The target was Inactive protein RESTRICTED TEV MOVEMENT 1-like, from Nicotiana.

Target sequence: MNMIKVGPVGGYGVRKISTIWDEKGRDQVAGFLITYDKHSVYSLQFMYYENGRLVLSNRHGASDDEKRNYATVVFDYASEYLTSISCSVKHGPLMFMSSIKFGTNKGSYGLFGSPSTDGNDIDFNLSIGNRCLFGGFHGSENCHGVGSIGVYLKTESNDQDNKASKRTKIY

Starting minibinder sequence: MRKLTIKESVIFVVLMSNLIIALVQGDEEAYEKAKKEFDEKFGDADEYVEEYLKLQEKGIEPIVEMIEVI

Predicted complex (target, then binder):
């Protein structure tokens, strides 16, 4: 199965204080767990439906704090699938995700957090499309929270003639 | 290779991601729209897309190789 890595979109921070996380080759997204407040997304944990059961990813982001909000979202994953991720990232010396919203074929979940009122956030949207393209998440974390996020998309290819099929289909 | 500020690098990755997503989905209209946006800011969208795909085939992180954050 061939995949293309998209992103990650967001901040890098100082190189030695950011940690990369990578969930390449994950199956159907079934939900997520988020810690946040009115200014930041502190952690993300993904739920997948794999081999007939729900599986939680590692938690990505900052340590727990009792004063943060928690949200748990479980899709109706028999018929509901992730179609987009909309985020804002605070621009500054240490960049972090200030908001996130997940879009599905049935609606949306969020907004978790919010962009700052000073206009220093960068907004973006990753349009994932239908579920047959999704191949996993990746991103980064820092001491504040979630730093960046990206996705893997599945590509159509013939593994025996990958070079010819890929070039013809894409270009 | 291209030197960008932190803010410019985020914008670059967003616009590059739009190009790659449209290409993978086979959505020619979305690709041309994304190309217009990318070219207004950076130019040479098709060349960057080609490089992105070549680097990824080699197992190299495209963003790290294509830009230098200053």
């Amino acid at each position: 199965m061939n995949m293309i890595k998209v992103g990650p979109v967001g901040g890098y921070g100082v190189r030695k204080i950011s940690t990369i996380w990578d969930e390449k080759g994950r199956d159907q997204v079934a939900g997520f767990l988020i810690t946040y407040d009115k200014h930041s997304v502190y952690s993300l944990q993904f739920m997948y439906y794999e081999n007939g059961r729900l599986v939680l990813s590692n938690r990505h982001g900052a340590s727990d704090d009792e004063k943060r909000n928690y949200a748990t979202v479980v899709f109706d994953y028999a018929s509901e699938y992730l179609t987009s991720i909309s985020c804002s990232v605070k621009h500054g010396p240490l960049m972090f995700m200030s908001s996130i919203k997940f879009g599905t074929n049935k609606g949306s979940y969020g907004l978790f957090g919010s962009p700052s009122t000073d206009g220093n956030d960068i907004d973006f949207n990753l349009s994932i499309g239908n579920r047959c393209l999704f191949g996993g998440f990746h991103g980064s974390e820092n001491c504040h929270g979630v730093g960046s996020i990206g996705v893997y998309l599945k590509t159509e290819s013939n593994d025996q003639d990958n070079k010819a099929s890929k070039r013809t289909k894409i270009y | 290779m291209r030197k960008l500020t932190i803010k410019e690098s985020v914008i670059f990755v967003v616009l590059m991601s739009n190009l790659i997503i449209a290409l993978v989905q086979g959505d020619e209209e979305a690709y041309e729209k994304a190309k217009k946006e990318f070219d207004e800011k950076f130019g040479d969208a098709d060349e960057y897309v080609e490089e992105y795909l070549k680097l990824q085939e080699k197992g190299i992180e495209p963003i790290v190789e294509m830009i230098e954050v200053i």

All structures and effects on binding described here were computed, and none was measured.

## Variant 1: I6→K

The mutation I6→K, in the binder's first helix, gave a far better predicted binder than the starting sequence. Isoleucine had rested against the target's M95, and lysine did the same. Lysine can lay its methylene groups along a methionine while keeping its charged tip in water, which may suit this site, but the unchanged contact does not explain so large a gain. This variant became the working design.

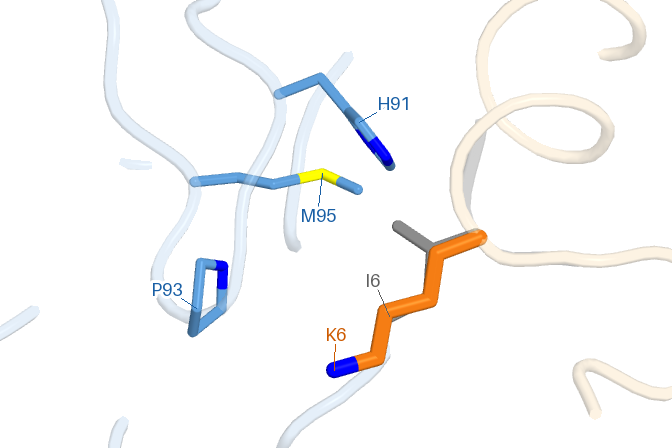
I6→K beside target H91, P93 and M95, with the old side chain in gray, the new one in orange and target residues in blue. Each close-up shows one of several predicted models, with close polar atoms joined by dashes; the text goes by what most predictions agree on, which may be fewer bonds.

## Variant 2: V13→Q

Adding V13→Q, also in helix 1, was predicted to be beneficial. Valine had touched target G7, V9 and Y12. Glutamine kept only V9 of these but formed a hydrogen bond to the backbone of target G10, while the binder's V64 picked up the contact with Y12. Glycine leaves its backbone accessible, and an amide long enough to reach it plausibly accounted for the gain. The working design now carried both K6 and Q13.

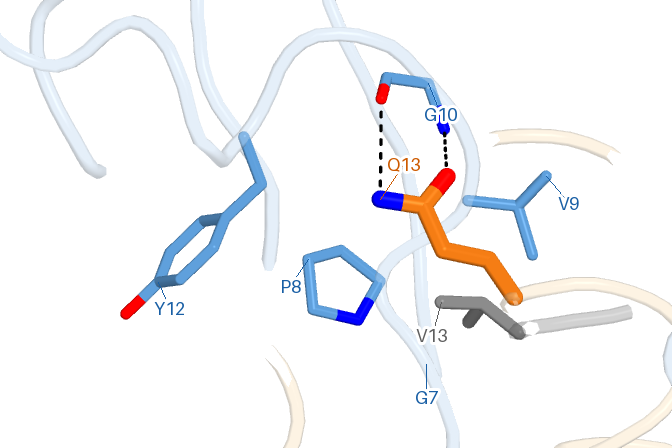
V13→Q with target G7, P8, V9, G10 and Y12.

## Variant 3: Q56→Y

With Q56→Y in helix 3, the variant underperformed the working design in silico. Glutamine had lain against target I4 and K5 and hydrogen-bonded to the K5 backbone. Tyrosine preserved all of this and also reached target M3, adding both packing and a backbone hydrogen bond. These contacts do not account for the decline, a reminder that a busier interface need not be a better one. Q56 was retained.

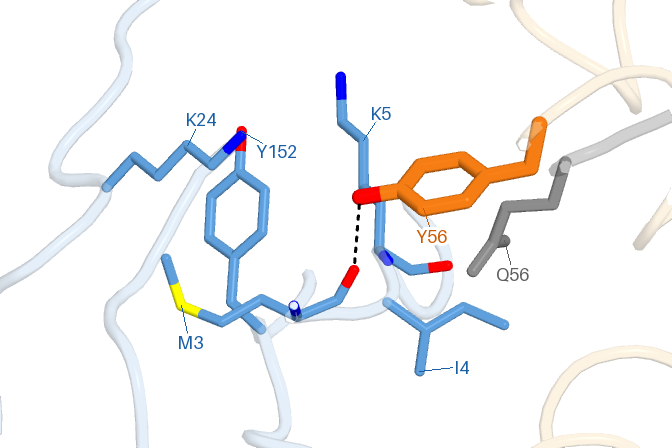
Q56→Y with nearby target residues, including M3, I4 and K5.

## Variant 4: E50→K

The charge reversal E50→K, in helix 3, was predicted to be neutral. Glutamate had leaned on Y171, the target's last residue, whereas lysine found no lasting partner. Since both the contact and the negative charge could go without consequence, neither seemed to contribute much. The mutation was not kept.

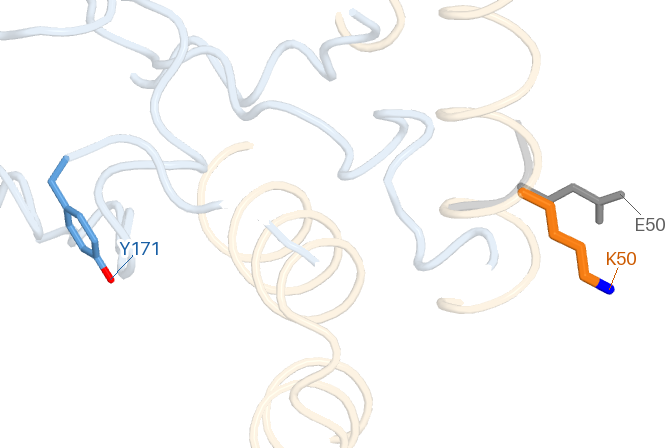
E50→K beside target Y171.

## Variant 5: E57→D

E57→D, further along helix 3, was expected neither to help nor to hurt. Neither acid made a persistent contact with the target. Removing one methylene while keeping the charge presumably left the interface as it was, and the working design kept E57.

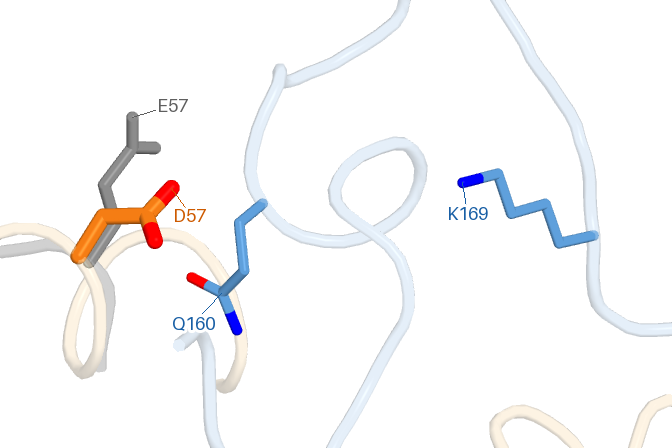
E57→D with target Q160 and K169.

## Variant 6: L53→V

The helix 3 mutation L53→V performed about as well as the working design in silico. Leucine had touched target I4. The smaller valine met target I170 instead, as did the binder's L23. One hydrophobic contact may have compensated for another, or L53 may have mattered little because several other binder residues also covered I4. Leucine stayed.

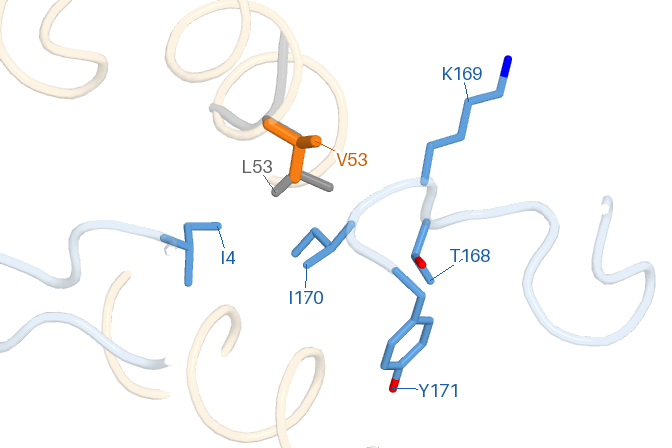
L53→V with target I4, T168, K169, I170 and Y171.

## Variant 7: E50→T

E50→T gave neither a better nor a poorer predicted binder. The short, uncharged threonine gave up glutamate's contact with target Y171 and made no stable replacement. This agreed with the lysine result and again suggested that the contact was dispensable. The working design was unchanged.

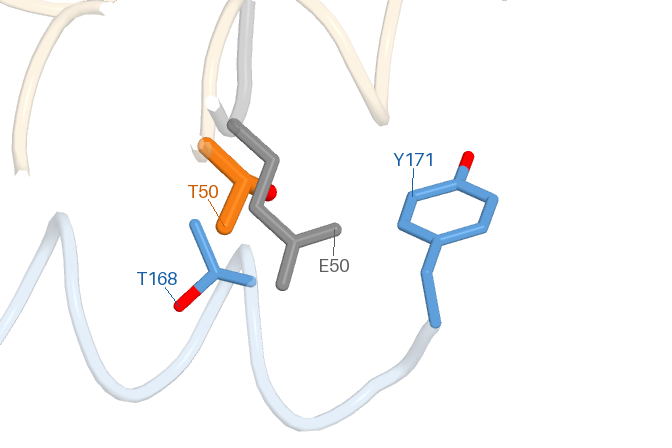
E50→T near target T168 and Y171.

## Variant 8: E61→D

In the loop after helix 3, E61→D was predicted to be neutral. Glutamate had formed a salt bridge with target K5 and a hydrogen bond with target Y12, while lying against both. Aspartate lost the packing against K5 but kept the rest. The carboxylate therefore seemed more relevant than the length of its tether, although this swap did not test removing the charge. E61 remained.

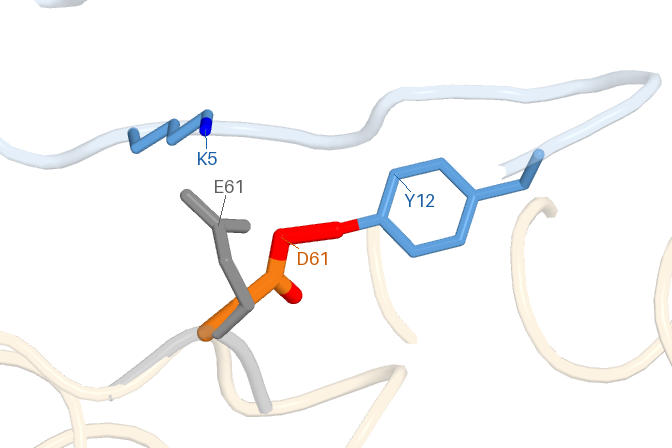
E61→D with target K5 and Y12.

## Variant 9: V14→M

Back in helix 1, V14→M roughly matched the working design in silico. Methionine kept valine's contact with target F124 and extended to N125. Around it, binder K7 moved from target H91 to I122, binder V10 gained target G10 and F124, and binder I21 lost target L126. The site appeared to accept a longer, flexible hydrophobic side chain, with gains and losses perhaps cancelling. The mutation was not carried forward.

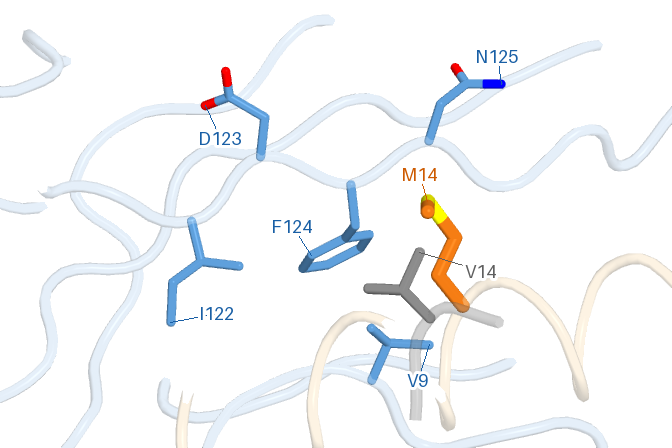
V14→M with target V9, I122, D123, F124 and N125.

## Variant 10: E50→I

E50→I was expected to leave binding about the same. Isoleucine touched target T168 in place of glutamate's partner, Y171. Acidic, basic, small polar and hydrophobic side chains had now fared alike at position 50, suggesting that its contacts with the target's C-terminal end counted for little. Glutamate was left in place.

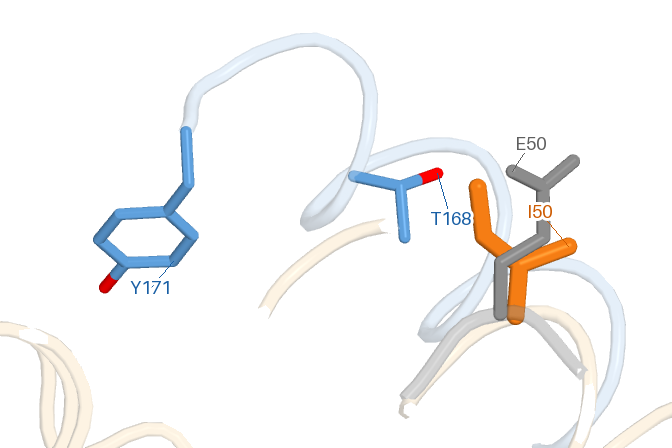
E50→I beside target T168 and Y171.

## Variant 11: S9→E

The predicted effect of S9→E, in helix 1, was neutral. Serine had only grazed target M95, and glutamate merely brushed M95 and Y12. Nearby, binder K6 lost a hydrogen bond that it made to the backbone of target P93 in the working design, and gained a contact with G92. Binder Q25 also gained a hydrogen bond to the backbone of target I128. Position 9 probably lay at the rim, where a charge can remain solvated. S9 was kept.

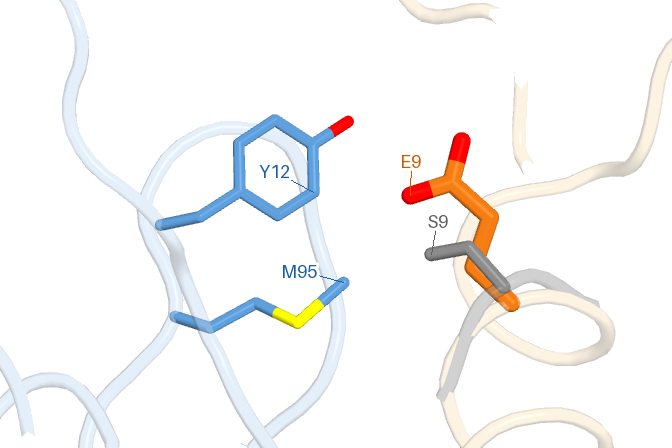
S9→E with target Y12 and M95.

## Variant 12: S17→P

S17→P, within helix 1, was predicted to be strongly deleterious. Serine had made only glancing contact with target V6, G7, V9 and L126. Proline pressed against V9 and L126, and the binder shifted on the target. Binder N18 gained hydrogen bonds to the backbone of target N125 and S127, and binder I21 reached target I128. However, binder K6 lost target P93 and M95, and binder K7 lost target H91.

Proline lacks the amide hydrogen that a regular helix needs, so it probably distorted the helix carrying much of the interface. The variant was discarded.

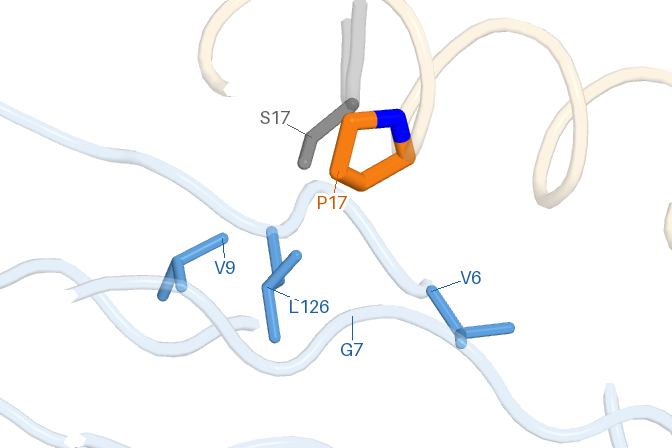
S17→P among target V6, G7, V9 and L126.

## Variant 13: I20→W

I20→W, a turn further along helix 1, produced a far poorer predicted binder. Tryptophan retained isoleucine's contact with target I4 and added A164. Binder V10 gained target G10, and binder Q25 formed hydrogen bonds with target I128 and R131. Meanwhile, binder I21, V24 and Q56 lost their packing against target L126, L153 and K5, respectively. The bulky indole likely wedged apart surfaces that had fitted closely, and the working design kept I20.

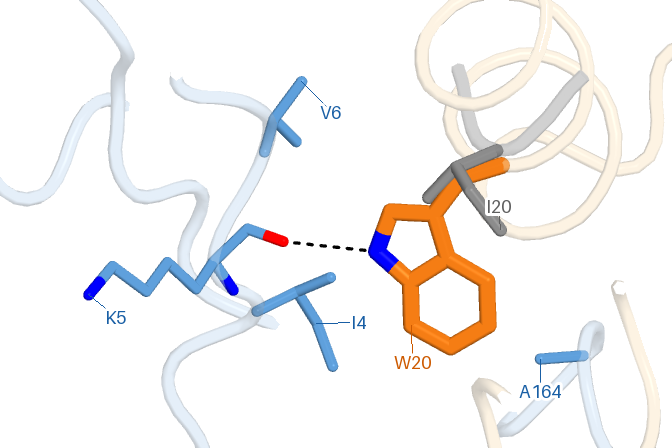
I20→W with target I4, K5, V6 and A164.

## Variant 14: I20→L

At the same position, I20→L performed on a par with the working design in silico. Leucine sat against target I4 as isoleucine had, and binder Y52 gained a hydrogen bond to the backbone of target G7. Taken with the tryptophan result, this suggested that size mattered more here than the pattern of branching. Leucine was not adopted.

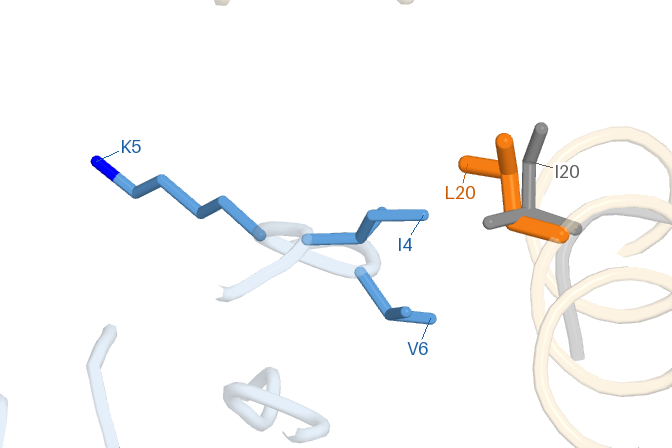
I20→L with target I4, K5 and V6.

## Variant 15: Q13→F

Q13→F was expected to hurt binding greatly. Glutamine's hydrogen bond to the target G10 backbone disappeared, and its packing on target V9 gave way to a light touch on P8 and V9. Binder V64 also lost target Y12. Both valine and phenylalanine had now fared worse than glutamine, consistent with a site that rewards a hydrogen-bonding partner. The rigid ring may also have fitted this target loop poorly. Q13 stayed.

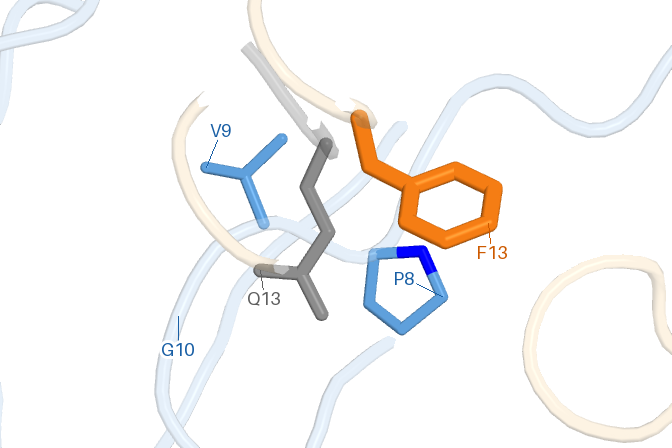
Q13→F beside target P8, V9 and G10.

## Variant 16: I21→N

The helix 1 variant I21→N underperformed in silico. Isoleucine had nestled against target V6 and L126, and asparagine exchanged both contacts for a hydrogen bond to the backbone of target S127. An amide must shed water to enter an interface, and here the new bond apparently did not repay that cost and the lost hydrophobic packing. I21 was retained.

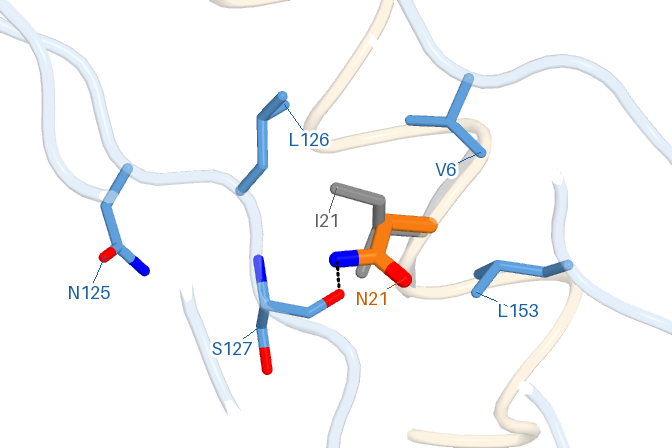
I21→N with target V6, N125, L126, S127 and L153.

## The final design

The best design overall was variant 2, which carried I6→K and V13→Q and was a far better predicted binder than the start. Its interface was modelled with confidence.

Final sequence: MRKLTKKESVIFQVLMSNLIIALVQGDEEAYEKAKKEFDEKFGDADEYVEEYLKLQEKGIEPIVEMIEVI

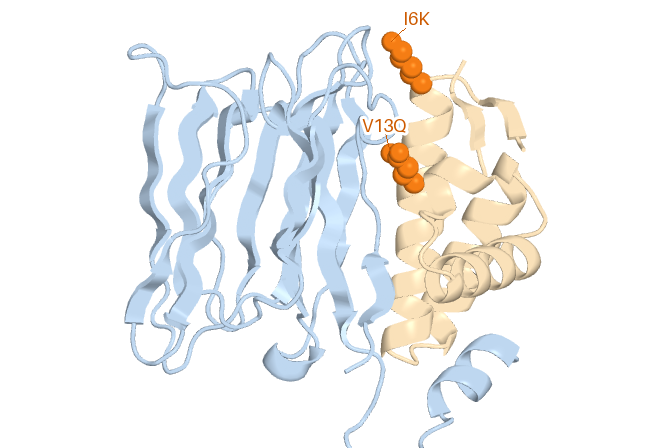
The whole final complex, with the target in pale blue, the binder in pale orange and the side chains changed by I6→K and V13→Q as orange spheres.

## What this target wants from a binder

Helix 1 carried much of the modelled interface. The predictions favored lysine over isoleucine at binder position 6, beside target M95 and P93, and glutamine at position 13, within reach of the target G10 backbone. Further along they favored medium-sized aliphatic side chains: isoleucine or leucine at 20 against target I4, and isoleucine at 21 against target V6 and L126. Valine and methionine served equally at 14, against target F124. Binder V10 (on target V89, M95 and I122) and V24 (on target I4, L153 and T155) extended this hydrophobic face but were never varied.

Beyond that helix, binder Y52 and Q56 hydrogen-bonded to the backbone of target K5, and either acid at position 61 paired with target K5 and Y12. Binder positions 9, 50, 53 and 57 were indifferent to the mutations tried.

The predictions weighed most heavily against proline at 17, tryptophan at 20 and phenylalanine at 13, and also against tyrosine at 56 and asparagine at 21. Overall, they favored an unbroken first helix, compact hydrophobic side chains on the target's hydrophobic strand residues, and glutamine over an aromatic ring at positions 13 and 56.